Minibinder variants against the DNA-binding protein Hu homolog from Cyanidiaceae

The starting design was a three-helix minibinder of 71 residues, modelled against the Cyanidiaceae Hu homolog. All structures and binding outcomes here were computed, not measured.

Target: MDKTELISAVAEKVGLSKKQVREVINEILSQIAKQLVLGQKVKLVGFGTFSKQYRAARDGRNPRTGERLIIPERHVVVFSPGSDLKQQVQEPMQQASQSQEDADNKQDDKKE

Starting design: SLEEEAREFAEAYLYLAAGLEENPDELRGYREEIFGILRKNFPGVSPSVTRRILDEELDWVAFEMEEALEQ

Predicted starting complex, target first:
Amino acid sequence: MDKTELISAVAEKVGLSKKQVREVINEILSQIAKQLVLGQKVKLVGFGTFSKQYRAARDGRNPRTGERLIIPERHVVVFSPGSDLKQQVQEPMQQASQSQEDADNKQDDKKE
Amino acid sequence: SLEEEAREFAEAYLYLAAGLEENPDELRGYREEIFGILRKNFPGVSPSVTRRILDEELDWVAFEMEEALEQ
């Protein structure tokens, strides 16, 4: 799911236009970026925390040409999921519909 | 300086925006939208300097996305 698909899903769910949702999402990202520039973390309770981390310069390769280059030191953005989100990812989708074993896990069987 | 602040903002914003895309070509597709966001947040930086900042920082973030996909 990319940004456009996310915008569409949110717009449908909350009854807003895609344009309105795009504007809201872009402003959320802008506000997070502003706080990170100030050296502050952004915590979304029940979801996770955005923070800025330092990365030292390193050797790399241009993936298009194969030529070696030095990637300069820089700050990167890191998202650390909170405990609630981590737990939600572990919950099986099949429990959302107890009798839906054939629609999901299918018949399975492919196994491994 | 204001240019340095705009560059730091652009870097952070592009990392966040890249998290919403599956590949660097999709991220580059938002170039003009992101230019507008930078102009709105840093109107004191000239359009030509803003464009240079965007292009440079976008290239670095896109490079990192491409590198991660190869691993």

The binder's first helix laid Phe9, Ala12, Tyr13, Tyr15 and Leu16 across a largely hydrophobic target surface that included Leu29, Ala33 and Val77. The following loop and second helix faced the target's N-terminal region, while the third helix lay along its arginine-rich arm, from Arg58 to Arg74.

The first step put tryptophan in place of the binder's Glu22, and predicted affinity decreased sharply. This loop glutamate had hydrogen-bonded to the backbone of target Met1. The variant could not be placed reliably, so the lost bond and the added bulk remained only possible causes.

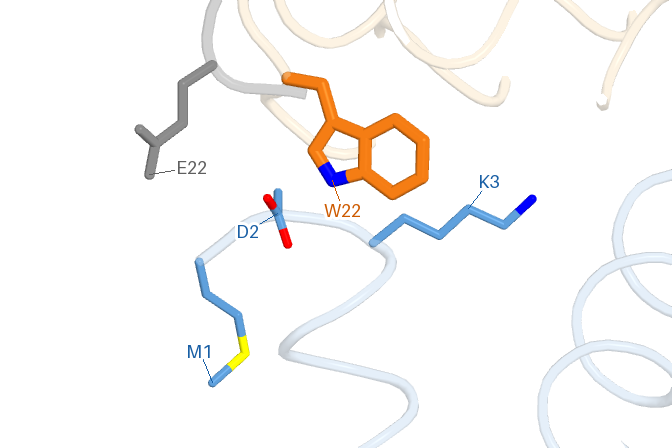
Tryptophan in place of Glu22 near target Met1, Asp2 and Lys3, with the old side chain gray, the new one orange and target residues blue. The close-ups each come from a single predicted structure, whose polar contacts are dashed; the discussion ignores those that don't recur across predictions.

Aspartate in place of Phe9, on the binder's first helix, was strongly disfavored by the calculation. The ring had rested against target Ser30, Ala33 and Lys34. No dependable pose emerged, but a short, charged side chain was probably a poor substitute for that nonpolar cover.

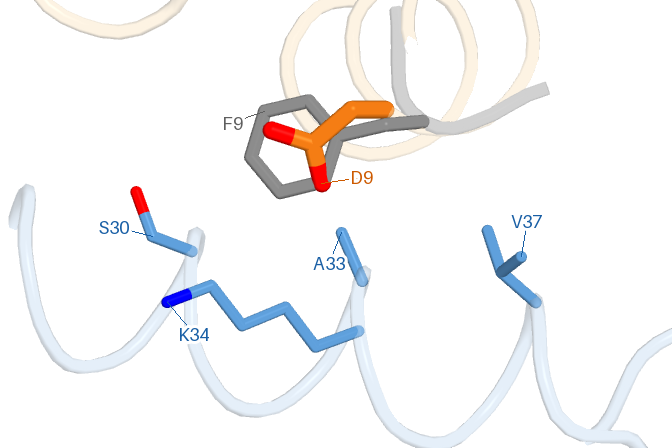
Aspartate in place of Phe9, overlaid on the earlier pose beside target Ser30, Ala33, Lys34 and Val37.

With tyrosine in place of the same Phe9, the binder was predicted to bind far worse, and its placement was again uncertain. Tyrosine adds only a hydroxyl, suggesting that the site around target Ala33 had little tolerance for extra length or polarity.

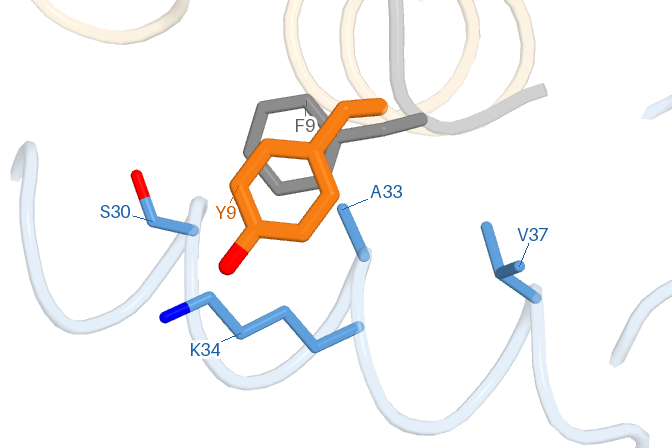
Tyrosine in place of Phe9, overlaid on the earlier pose beside target Ser30, Ala33, Lys34 and Val37.

Next came glutamate in place of the binder's Tyr15, and the modelled interface deteriorated. Tyrosine had hydrogen-bonded to target Arg74 and lain against Val76 and Val77. Glutamate held no lasting contact and the binder sat differently, perhaps because a carboxylate could not cover the valines.

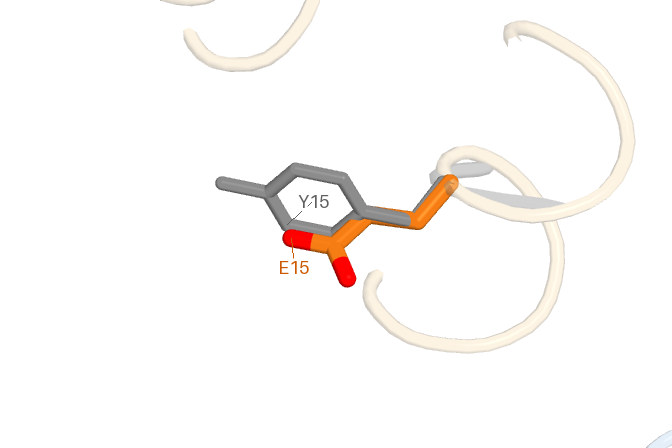
Glutamate in place of Tyr15, with the old binder superimposed on the new pose.

Phenylalanine in place of Tyr15 was predicted to destabilize the complex. The ring still met target Val77, but lost Val76 and the hydrogen bond to Arg74. Binder Glu57 also lost its salt bridge to that arginine, so the hydroxyl may have helped organize this region.

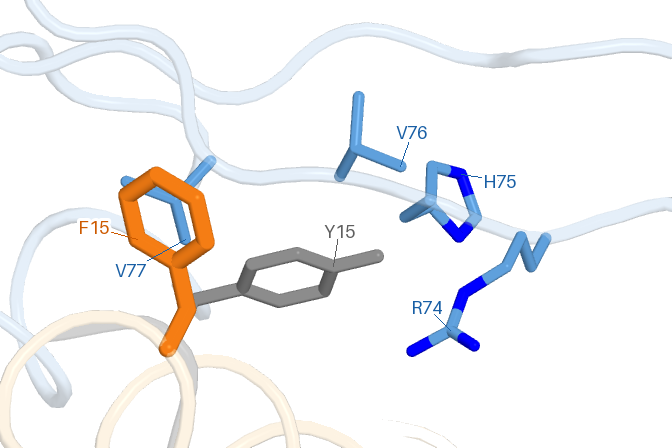
Phenylalanine in place of Tyr15 beside target Arg74, His75, Val76 and Val77.

With glutamate in place of Tyr30, on the binder's second helix, predicted affinity increased. Tyrosine had touched target Lys3 and hydrogen-bonded to Thr4. Glutamate instead formed salt bridges with target Lys3 and Arg22, and probably matched this basic patch better. Binder Glu22 also gained contact with target Asp2. This variant became the current lead.

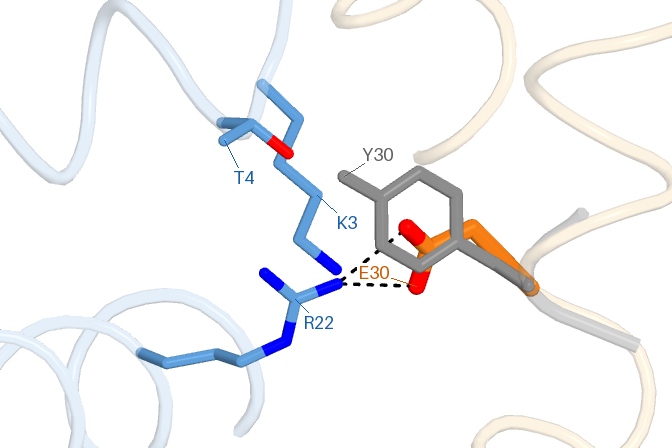
Glutamate in place of Tyr30 near target Lys3, Thr4 and Arg22.

Tyrosine in place of Leu20, at the end of the binder's first helix, was strongly disfavored. Leucine had rested against target Lys3, with a hydrogen bond joining their backbones. Tyrosine touched target Lys3, Leu6 and Leu29 but lost that bond, and binder Glu22 let go of target Met1 and Asp2. The larger ring may have displaced the loop, outweighing a new salt bridge from binder Lys40 to target Glu27.

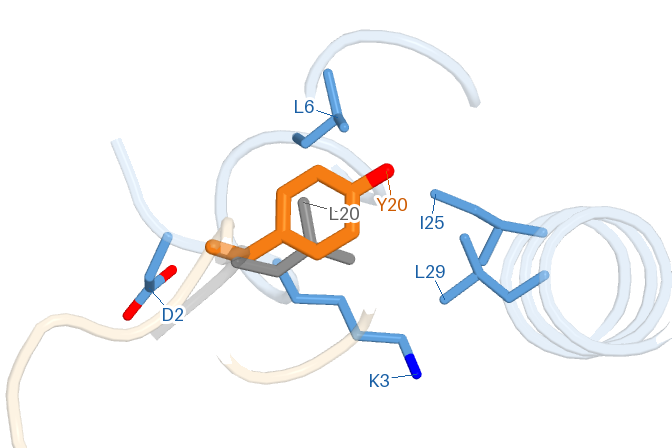
Tyrosine in place of Leu20 near target Lys3, Leu6 and Leu29, with the old binder superimposed on the new pose.

Serine in place of the binder's Glu11 was predicted to stabilize the complex. This first-helix glutamate had formed a salt bridge with target Arg74 and a hydrogen bond to the His75 backbone, whereas serine simply hydrogen-bonded to Arg74. With binder Glu57 and Glu64 also near that arginine, a small neutral partner may have eased the crowding of negative charge. Ser11 joined Glu30 in the current lead.

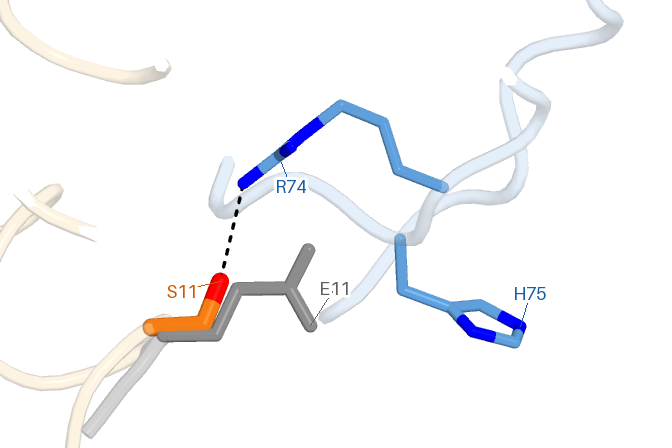
Serine in place of Glu11 beside target Arg74 and His75.

Glutamate in place of Asp59, on the binder's third helix, left predicted affinity about the same. Neither acid held a steady target contact. Binder Glu66 gained contact with target Arg64 while binder Glu26 lost its packing against target Asp2, and the swap was not kept.

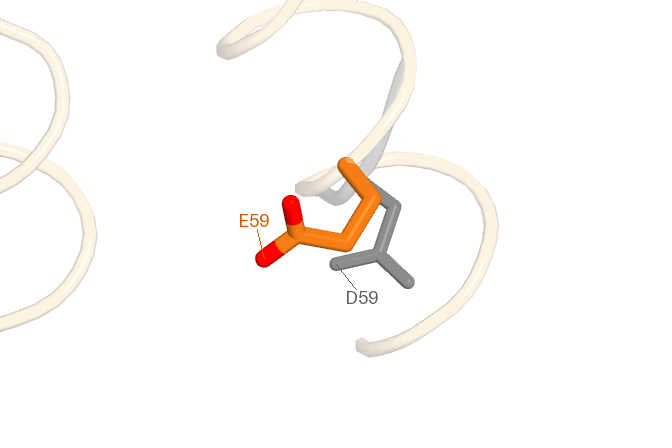
Glutamate in place of the binder's Asp59.

The next step combined arginine in place of Leu20, aspartate in place of Glu26 and isoleucine in place of Glu57. The binder was predicted to bind far worse. The original residues had engaged target Lys3, Asp2 and Arg74, respectively. Without a trustworthy pose for the variant, contacts could not explain the decline, and no single swap could be blamed.

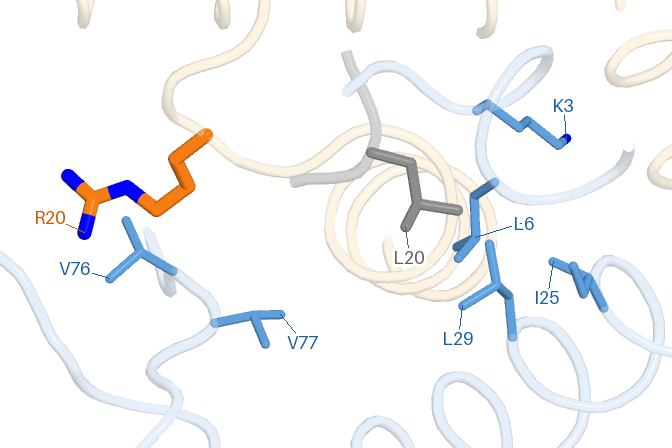
Arginine in place of Leu20, overlaid on the earlier pose near target Lys3, Leu6, Ile25 and Leu29.

When the binder took valine in place of Glu8, leucine in place of Tyr15 and leucine in place of Glu70, the modelled interface deteriorated greatly. Val8 still touched target Val37, and Leu70 target Pro63. Leu15 kept target Val76 and Val77 but lost Arg74, while binder Leu16 slipped off target Leu29. Those losses plausibly mattered, though the swaps were not tested separately.

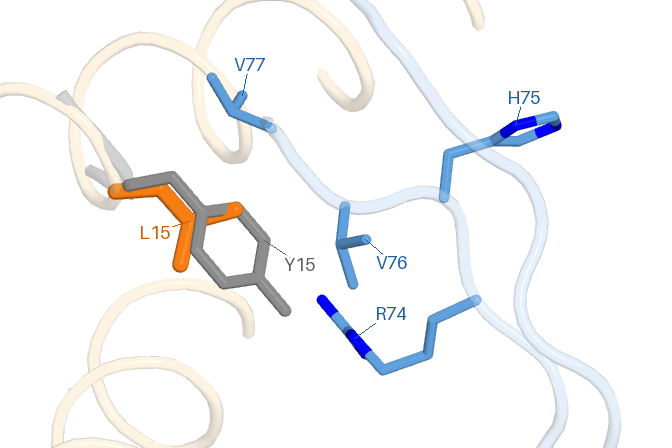
Leucine in place of Tyr15 beside target Arg74, His75, Val76 and Val77.

Leucine in place of Tyr15 was then combined with tyrosine in place of Asn41 and methionine in place of Glu66, and predicted affinity decreased. Leu15 again lacked contact with target Arg74. Tyr41 traded a hydrogen bond to target Lys34 for bonds to Glu27 and Gln31, and Met66 stayed against target Pro63. Among other shifts, binder Glu33 lost its salt bridge to target Lys3, leaving several possible causes.

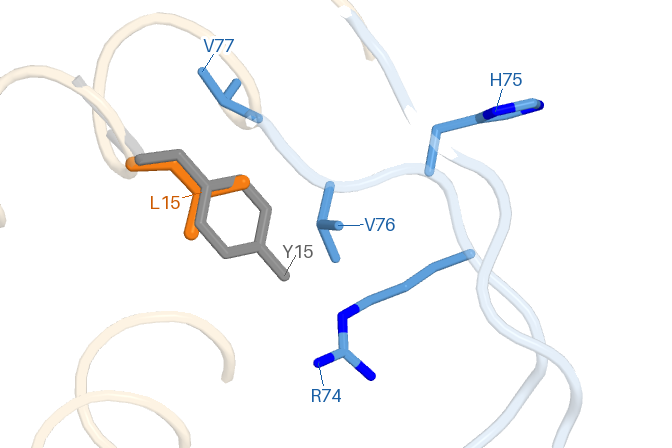
Leucine in place of Tyr15, with target residues Arg74 through Val77.

Lysine in place of Asp59, isoleucine in place of Trp60 and alanine in place of Glu70, all on the binder's third helix, were together favored by the calculation. Lys59 reached target Leu69, which the tryptophan had covered, while Ile60 retained target Ile71, Pro72 and Arg74. Ala70 touched target Arg64 as well as Pro63. Binder Phe63 exchanged target Pro63 for Gly60 and Glu67, and binder Glu64 moved its salt bridge from target Arg74 to Arg58.

The helix may have fitted the arm better, although no swap could be credited alone. Binder Tyr15 lost its hydrogen bond to target Arg74 but still lay against it, so that bond appeared dispensable here. All three swaps entered the current lead.

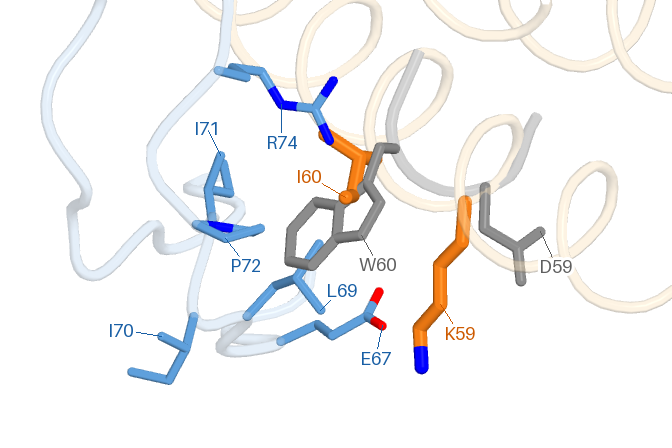
Isoleucine in place of Trp60 and lysine in place of Asp59 near target Leu69, Ile71, Pro72 and Arg74.

A binder with leucine in place of Phe9, phenylalanine in place of Glu21 and leucine in place of Phe63 was predicted to bind worse. Leu9 no longer reached target Ser30, and Leu63 lost target Glu67, Arg68 and Ile71. Phe21 removed a negative charge near target Asp2 and touched Lys3, but neighboring binder Glu22 lost packing. Reduced coverage may have outweighed the gains, which included a salt bridge from binder Lys59 to target Glu67.

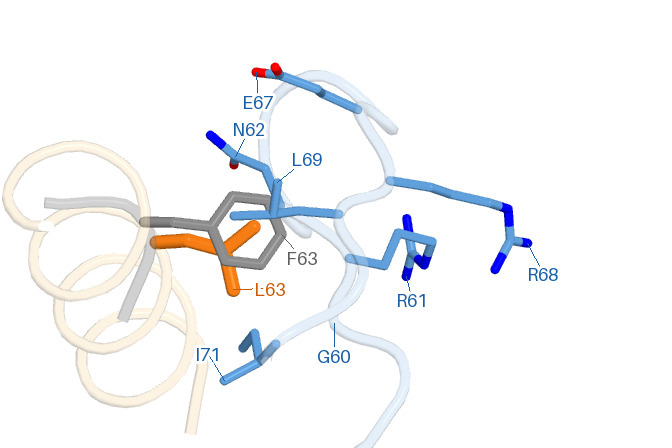
Leucine in place of Phe63 among target Gly60, Arg61, Asn62, Glu67, Arg68, Leu69 and Ile71.

Asparagine in place of the binder's Glu66 was essentially neutral in the calculation. A salt bridge to target Arg64 gave way to a glancing contact with Asn62, suggesting that this bridge to a target loop contributed little. The current lead kept Glu66.

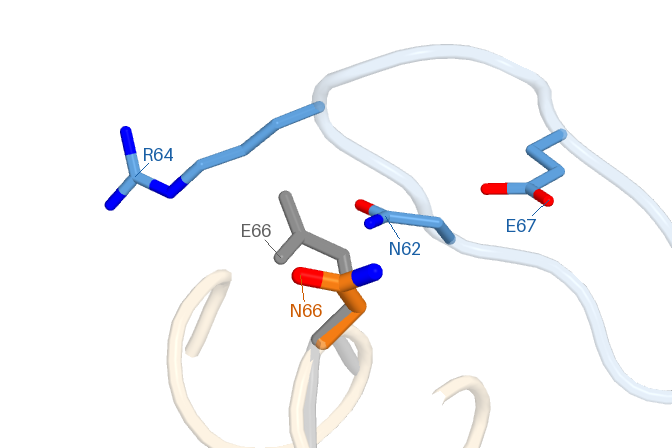
Asparagine in place of Glu66 near target Asn62, Arg64 and Glu67.

Predicted affinity hardly moved with aspartate in place of the binder's Glu26. The shorter side chain stopped touching target Asp2 but kept a negative charge nearby, so any repulsion probably persisted. The swap was set aside.

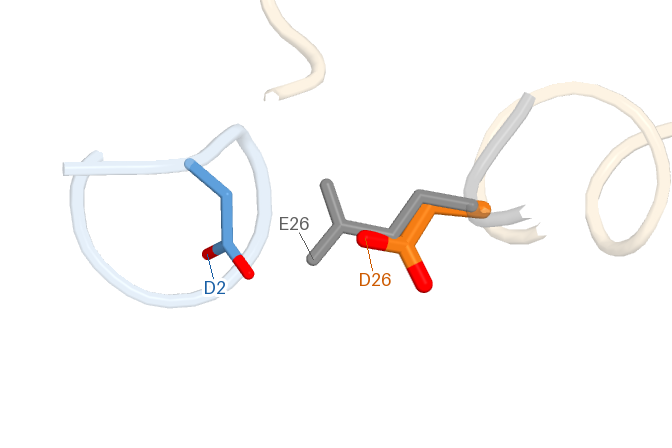
Aspartate in place of Glu26 beside target Asp2.

Tyrosine in place of Leu20, now tried on the updated lead, was predicted to destabilize the complex. It touched target Lys3 and Leu29 and hydrogen-bonded to Lys3, but the bond between the backbones was gone. Binder Glu22 again lost its hold on target Met1, supporting the inference that a bulky ring here unsettled the loop.

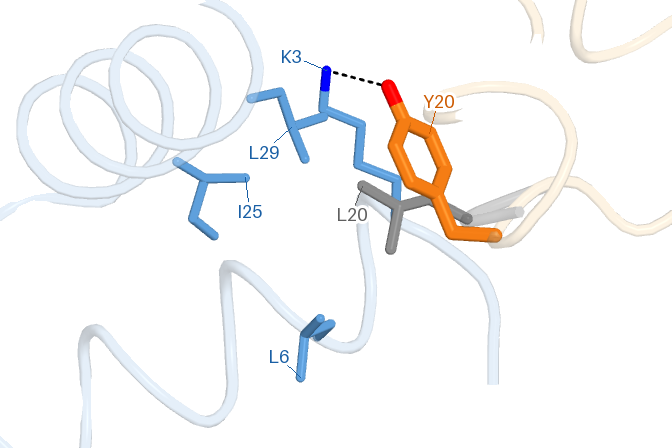
Tyrosine in place of Leu20 near target Lys3, Leu6, Ile25 and Leu29.

The best design overall carried Ser11, Glu30, Lys59, Ile60 and Ala70. Its interface was modelled with confidence, and it was predicted to bind far better than the start.

Final design: SLEEEAREFASAYLYLAAGLEENPDELRGEREEIFGILRKNFPGVSPSVTRRILDEELKIVAFEMEEALAQ

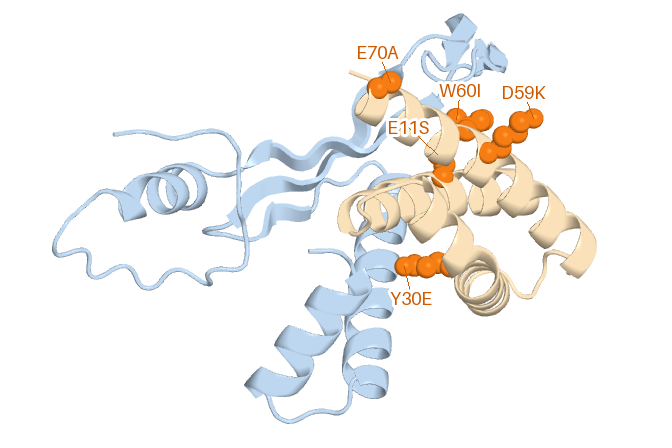
The final complex, with the target pale blue, the binder pale orange and side chains that differ from the start as orange spheres.

Against this target, the predictions favored a hydrophobic first helix, with binder Phe9 over target Ala33 and binder Tyr15 spanning target Arg74, Val76 and Val77. Binder Leu16 sat centrally but was never varied. Serine was preferred to glutamate at binder position 11. Near the target's N-terminus, the models favored binder Leu20 and Glu22 holding the target backbone, and an acid at position 30 joining Glu33 opposite target Lys3 and Arg22. Along the arm, they favored binder Lys59, Ile60 and Ala70 as a set, with Phe63 providing broad cover and glutamates pairing with the target's arginines.

The calculations argued against polar groups at binder position 9, replacement of Tyr15, and bulky aromatics at positions 20 and 22. Modest swaps at binder positions 26 and 66 made little predicted difference.